Minibinder substitutions against a Streptomyces amino acid decarboxylase

The target is an amino acid decarboxylase from Streptomyces.

Target sequence: MLPREAFFAAVERVPAERAAGRISAEMISPCPPGVPVVAPGEVITEEVLDYLRSGVEHGVLIPDAADPSVRTLRVVARD

Starting binder sequence: SLQYDVERVEFYALGLVKNYKKMKKKMSVKQFRKSIKKTLKVIKKKLNNPKLEKYAYKKVNEYSKKYGVKY

Predicted starting complex, target first:
Amino acid sequence: MLPREAFFAAVERVPAERAAGRISAEMISPCPPGVPVVAPGEVITEEVLDYLRSGVEHGVLIPDAADPSVRTLRVVARD
Amino acid sequence: SLQYDVERVEFYALGLVKNYKKMKKKMSVKQFRKSIKKTLKVIKKKLNNPKLEKYAYKKVNEYSKKYGVKY
Repeated sequence: MLPREAFFAAVERVPAERAAGRISAEMISPCPPGVPVVAPGEVITEEVLDYLRSGVEHGVLIPDAADPSVRTLRVVARD
Repeated sequence: SLQYDVERVEFYALGLVKNYKKMKKKMSVKQFRKSIKKTLKVIKKKLNNPKLEKYAYKKVNEYSKKYGVKY
């Protein structure tokens, strides 16, 4: 899915546990280091979710996420 | 596709600048410059297109001006 398509698509907020395989509708950049791990239009992987969970547990900030705790993620809605 | 790669770079550049603006009290200019370099390595690895590195810097500069960020 094109990044701009995903950014402007209908959005569903889902629990992180159900986000793997979904298309991200948001940019997520843990800080430190401030490097994006997923962008709109990218498929969310279990690796990314594991990385984000570990980061939050260790006090990493995620200022660009709609839910900074990453308990939920914004994904492109189905149908 | 080239359009997919271009749009991804644009979002990465936008994310870098907006994130830094939110983190200015906790992230130095030096740390921001490092985050740009690291993100460019990620882009280069994911997209395997070296021409987009120059474009990424162009977009970082454009967004920095738009959001009042200096680096």

Every structure and outcome here is a computed view of the interface, and none is a laboratory measurement.

1. With binder Val42 to Ile, in helix 2, binding is predicted to hold steady. Valine only grazes target Val35, and isoleucine does the same despite its extra carbon. Elsewhere, binder Leu16 comes to rest against target Pro36, but with no evident benefit. The starting design remains the parent sequence.

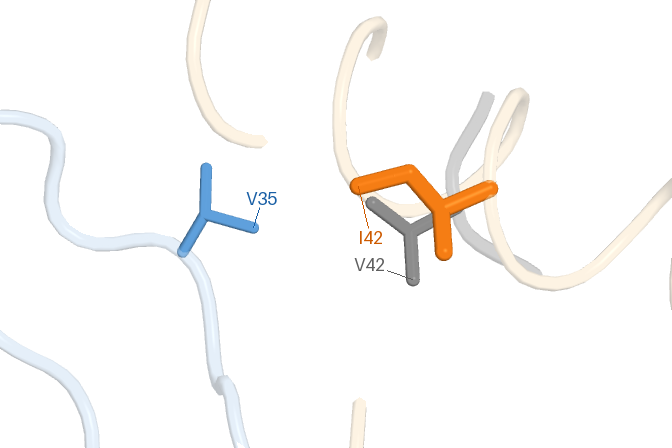
Binder Val42 to Ile beside target Val35, with the old side chain in gray, the new one in orange and the target in blue. The close-ups each come from a single predicted structure, whose polar contacts are dashed; the description keeps to bonds found in a majority of the models.

2. If binder Phe11 to Ser is tested, it should come out level with the parent sequence. From helix 1, the phenyl ring lies against target Pro3, Arg4, Phe7 and Pro40, whereas serine reaches only Pro3. Binder Gln3 also loses target Leu2, and binder Tyr4 loses target Met1 and Pro3. In exchange, binder Glu7 forms a salt bridge with target Arg4, while binder Arg8 meets target Pro3 and hydrogen-bonds to the backbone of target Met1. These gains may offset the lost packing. Phe11 stays.

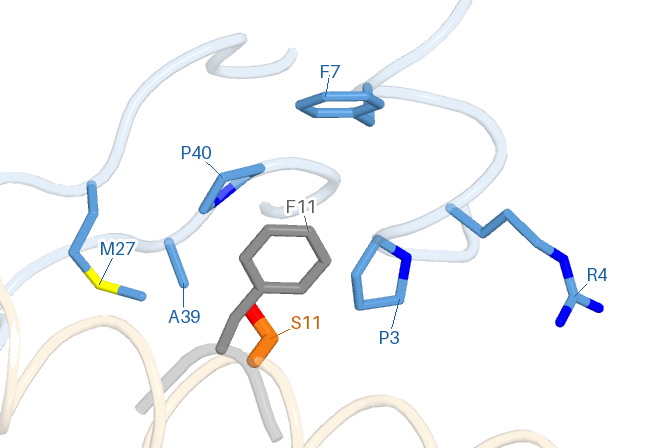
Binder Phe11 to Ser, with target Pro3, Arg4, Phe7, Met27, Ala39 and Pro40.

3. Modeling suggests that, on changing Ser35 to Pro in helix 2, the binder loses affinity for the target. Serine lightly brushes target Pro33, Gly34 and Val35, while proline sits against Pro33. Binder Phe11 gains target Met27, but binder Lys38 loses target Val35. Proline lacks the backbone NH used in helical hydrogen bonding, so distortion of the helix may outweigh the new packing. The substitution is dropped.

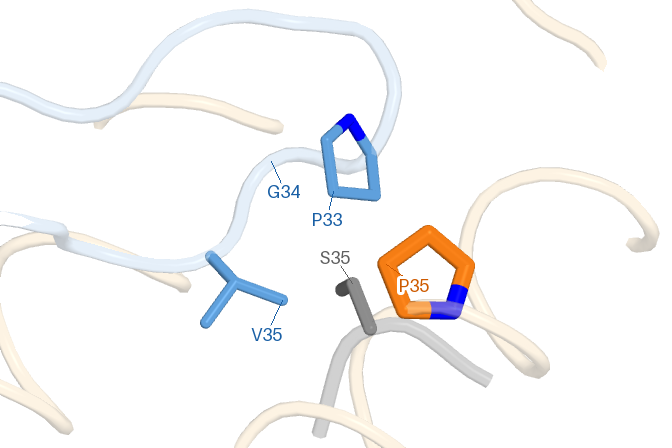
Binder Ser35 to Pro beside target Pro33, Gly34 and Val35.

4. With binder Tyr4 to Trp, in helix 1, the predicted affinity stays where it was. Tyrosine already covers target Met1, Leu2 and Pro3. The larger indole keeps these, extends to target Gly41 and Glu42, and the new residue also hydrogen-bonds to the backbone of target Met1. The contacts do not explain why this wider footprint brings no gain. The parent sequence keeps Tyr4.

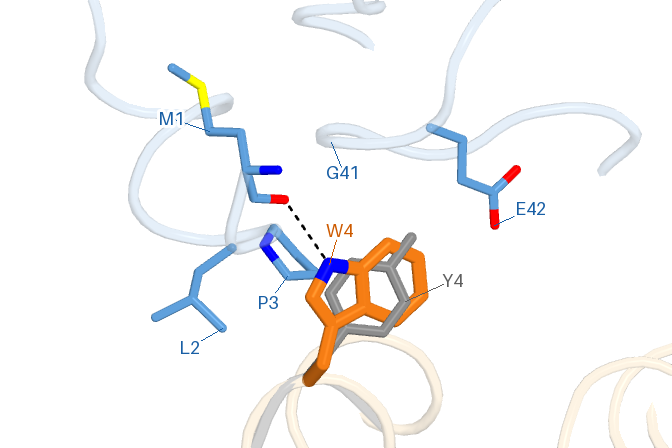
Binder Tyr4 to Trp, with target Met1, Leu2, Pro3, Gly41 and Glu42.

5. For binder Leu16 to Val, in helix 1, the computed binding outlook is positive. Leucine makes only glancing contact with target Gly34, and valine skims both Gly34 and Pro36. Around it, target Met27 exchanges binder Tyr12 for binder Phe11 as a partner, binder Asn19 leaves target Pro63, and binder Lys26 leaves target Leu61. A shorter side chain may let the helix settle more comfortably against this target loop, though the contacts alone do not account for the improvement. Val16 is carried forward in the new parent sequence.

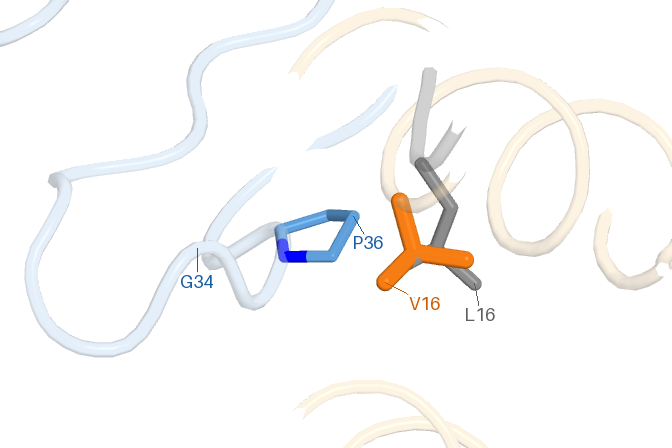
Binder Leu16 to Val beside target Gly34 and Pro36.

6. With binder Glu7 to Arg, predicted binding weakens sharply. In the parent sequence, this helix 1 glutamate lies along target Pro3 and Arg4 and hydrogen-bonds to the Arg4 backbone. The arginine candidate cannot be placed reliably on the target, so its contacts are unknown. The charge reversal probably removes a hydrogen-bond acceptor and introduces repulsion from target Arg4. Glu7 is retained.

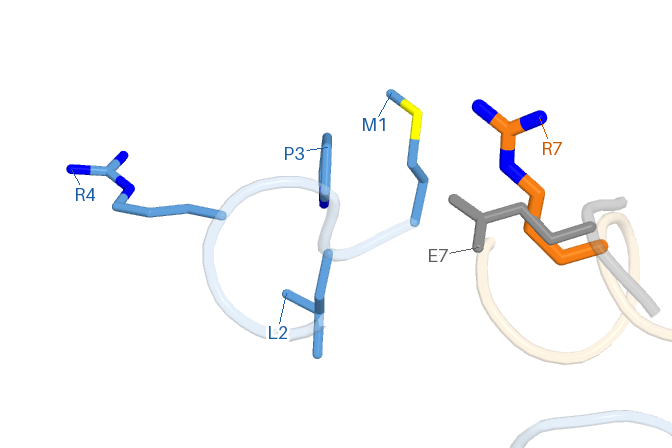
Binder Glu7 to Arg, with target Met1, Leu2, Pro3 and Arg4.

7. If binder Met23 to Gln is tested, it is expected to come out behind the parent sequence. Methionine, in helix 1, nestles against target Cys31, Leu61 and Pro63. Glutamine keeps Cys31 and Pro63 but loses Leu61. Although similar in length, its polar amide seems a poorer match for this nonpolar patch than the flexible thioether. Met23 stays.

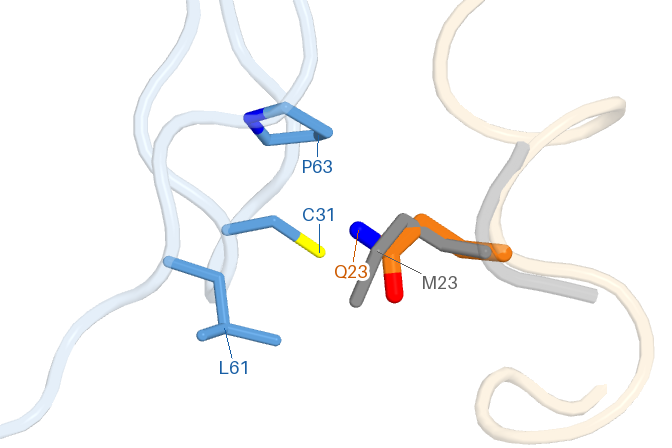
Binder Met23 to Gln beside target Cys31, Leu61 and Pro63.

8. Modeling suggests that, on changing Gln31 to Met, the binder retains its affinity for the target. Neither side chain makes a lasting contact with the target from this helix 2 position, which probably explains why exchanging a polar group for a nonpolar one matters little. The parent sequence is unchanged.

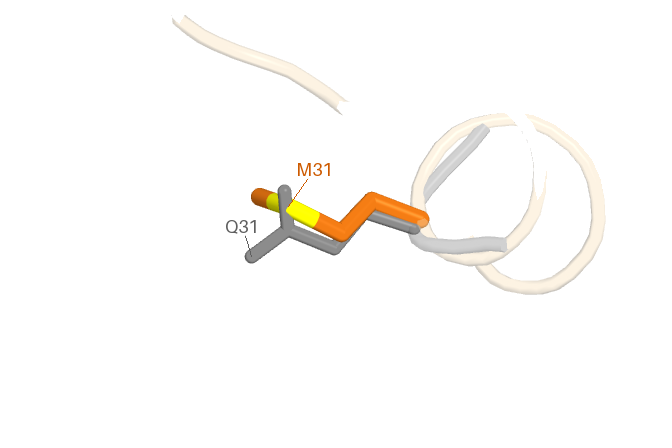
Binder Gln31 to Met, with no target residue near enough to be drawn.

9. With binder Val6 to Thr, in helix 1, the modeled affinity stays about the same. Threonine preserves the branched shape of valine while replacing a methyl group with a hydroxyl. Neither residue engages the target consistently, so the hydroxyl appears to have no partner across the interface. The substitution is not adopted.

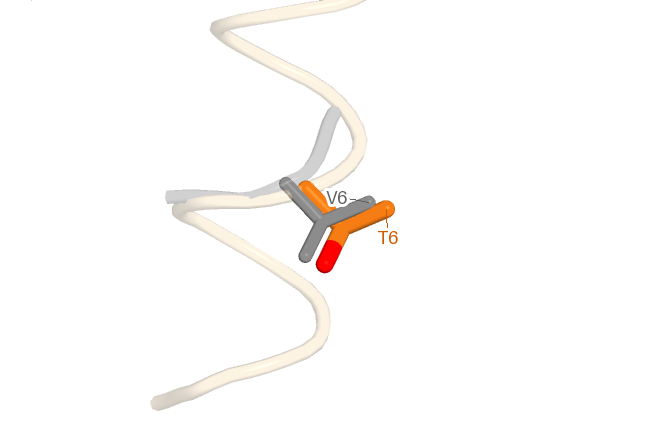
Binder Val6 to Thr, with no target residue close enough to appear.

10. For binder Phe11 to Lys, the predicted binding outlook is strongly negative. The ring in the current parent sequence contacts target Pro3, Arg4, Phe7, Met27 and Pro40, while the lysine candidate yields no trustworthy bound arrangement. Since serine is tolerated here in the starting design, loss of the ring is unlikely to be the whole cause. More plausibly, a positive charge is costly in a largely nonpolar site next to target Arg4. Phe11 is retained.

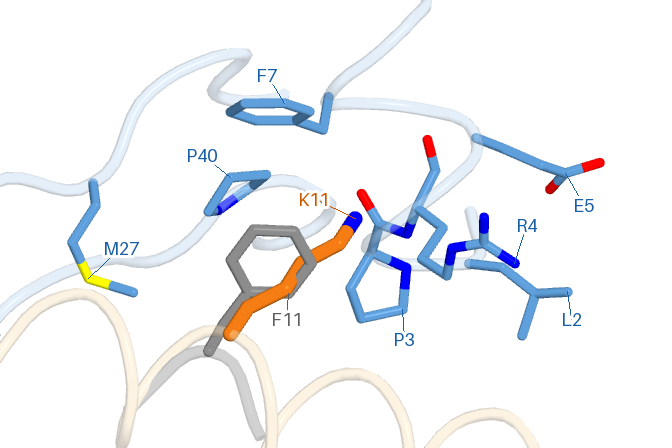
Binder Phe11 to Lys, laid onto the pose of the parent sequence, with target residues including Pro3, Arg4, Phe7, Met27 and Pro40.

11. With binder Val16 to Tyr, binding is predicted to weaken greatly. Valine only just reaches target Gly34 and Pro36, and with tyrosine the position of the binder becomes too uncertain to assign contacts. Given that valine also outperforms leucine, the likely explanation is limited room beside the target loop, too little for an aromatic ring. Val16 stays.

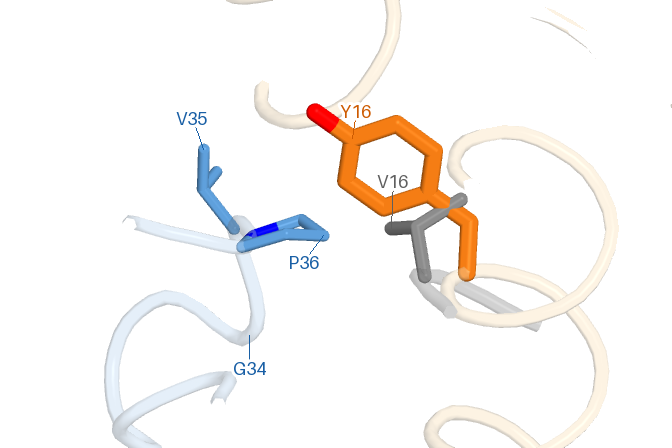
Binder Val16 to Tyr, with target Gly34, Val35 and Pro36.

12. If binder Asn19 to Tyr is tested, it is expected to fall far behind the parent sequence. Asparagine, in helix 1, hydrogen-bonds to the backbone of target Ser29 and rests on target Gly34. Tyrosine spreads over target Ser29, Pro30, Cys31, Gly34 and Pro63, and bonds to the Cys31 backbone instead. Binder Phe11 also loses target Met27. The broader contact apparently cannot replace the fit of a small amide and its bond to Ser29. The candidate is set aside.

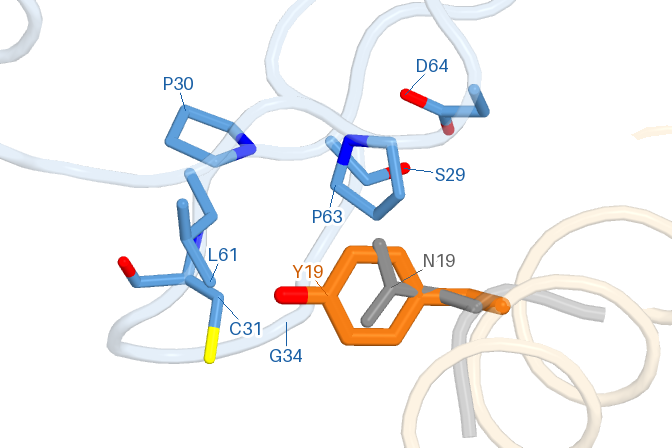
Binder Asn19 to Tyr, with target residues including Ser29, Pro30, Cys31, Gly34 and Pro63.

13. Modeling suggests that, on changing Thr39 to Glu in helix 2, the binder loses much of its affinity. Threonine sits against target Pro36, whereas glutamate lies on target Val35. Binder Lys38 loses that valine, and binder Asn19 loses its hydrogen bond to target Ser29, although binder Lys26 regains target Leu61. A longer, charged side chain probably suits this nonpolar stretch poorly and disturbs the seating of both helices. Thr39 is retained.

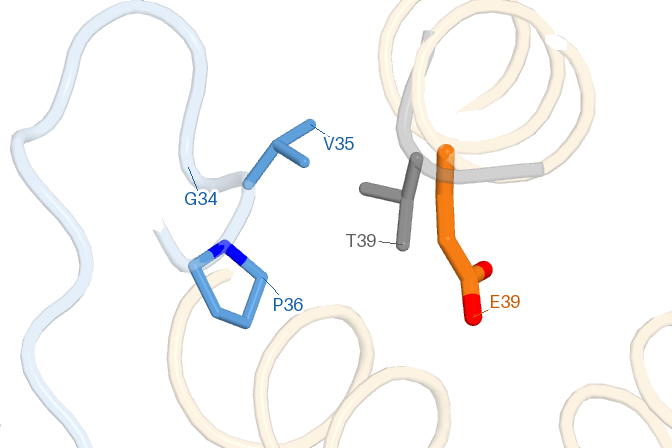
Binder Thr39 to Glu beside target Gly34, Val35 and Pro36.

14. With binder Val16 to Thr, the computed affinity stays where it was. Threonine grazes target Gly34 and Pro36 just as valine does, and binder Thr39 loses its contact with Pro36 at no apparent cost. Set beside leucine and tyrosine, this suggests that compact size matters more at position 16 than strictly nonpolar character. The parent sequence keeps valine.

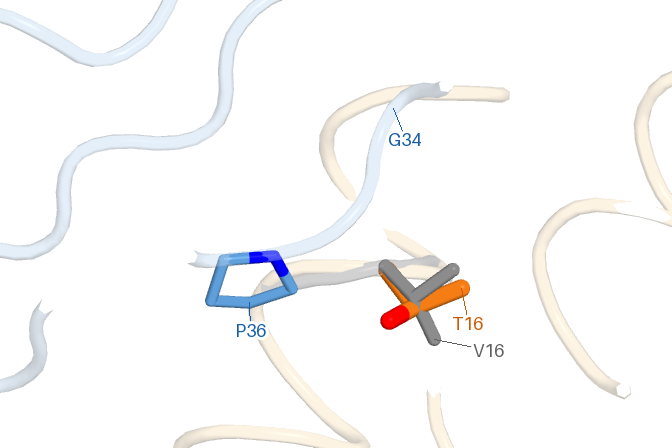
Binder Val16 to Thr beside target Gly34 and Pro36.

15. For binder Val42 to Trp, the modeled binding outlook is negative. Valine has a marginal contact with target Val35, and tryptophan finds no stable partner on the target. Binder Ser35 gains target Gly34, while binder Thr39 loses target Pro36. That same loss is tolerated in candidate 14, so it is unlikely to explain the outcome alone. The bulky indole may shift helix 2 in a way that isoleucine does not. Val42 stays.

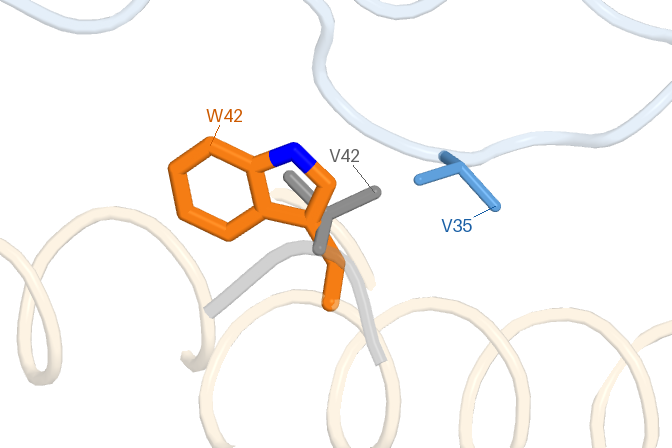
Binder Val42 to Trp, with target Val35.

16. With binder Arg8 to Leu, in helix 1, predicted binding improves greatly. Arginine forms a salt bridge with target Glu42. Leucine gives this up and fits against target Pro3 and Glu42, while binder Lys46, which has its own salt bridge to Glu42, now also lies closely against it. The arginine may therefore be dispensable as a charge partner, and leucine probably offers nonpolar packing at a lower cost in lost hydration and flexibility. Leu8 is carried forward.

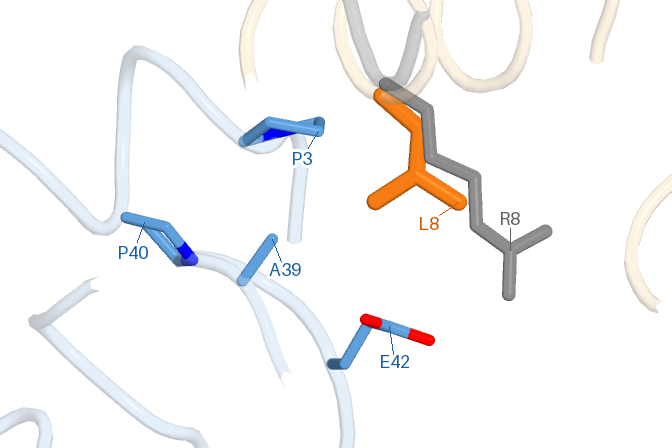
Binder Arg8 to Leu, with target Pro3, Ala39, Pro40 and Glu42.

The best design overall combines Leu16 to Val with Arg8 to Leu. It is predicted to bind far better than the starting design, and its interface is modeled with confidence.

Final binder sequence: SLQYDVELVEFYALGVVKNYKKMKKKMSVKQFRKSIKKTLKVIKKKLNNPKLEKYAYKKVNEYSKKYGVKY

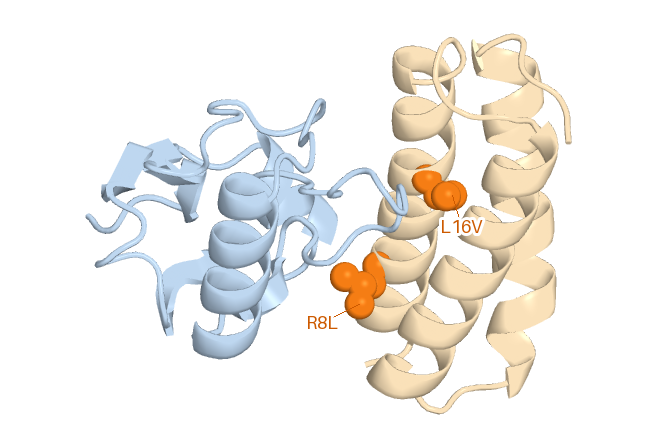
The whole final complex, with the target in pale blue, the binder in pale orange and the substituted side chains, Leu8 and Val16, as orange spheres.

Against this target, the predictions favor a binder whose helix 1 carries most of the interface. Near the start of the target chain, they favor leucine at binder position 8, against target Pro3 and Glu42, and glutamate at position 7, bonded to the backbone of target Arg4. Binder Glu10 also pairs with that arginine in the final model. Binder position 4 accepts tyrosine or tryptophan, and Phe11 covers a mostly nonpolar site, though serine is tolerated in the starting design. Binder Tyr12 and Lys46, neither of them varied, supply the polar partners for target Glu42.

Along the target loops, the predictions favor compact valine or threonine at binder position 16, asparagine at 19 for the backbone of target Ser29, and methionine at 23 for target Cys31, Leu61 and Pro63. On helix 2, they favor serine over proline at 35, threonine over glutamate at 39, and valine or isoleucine at 42. They argue against positive charge at binder positions 7 and 11, large aromatic rings at 16, 19 and 42, and a polar amide at 23. Overall, they reward side chains matched in size and polarity to their site more than side chains that simply touch more of the target.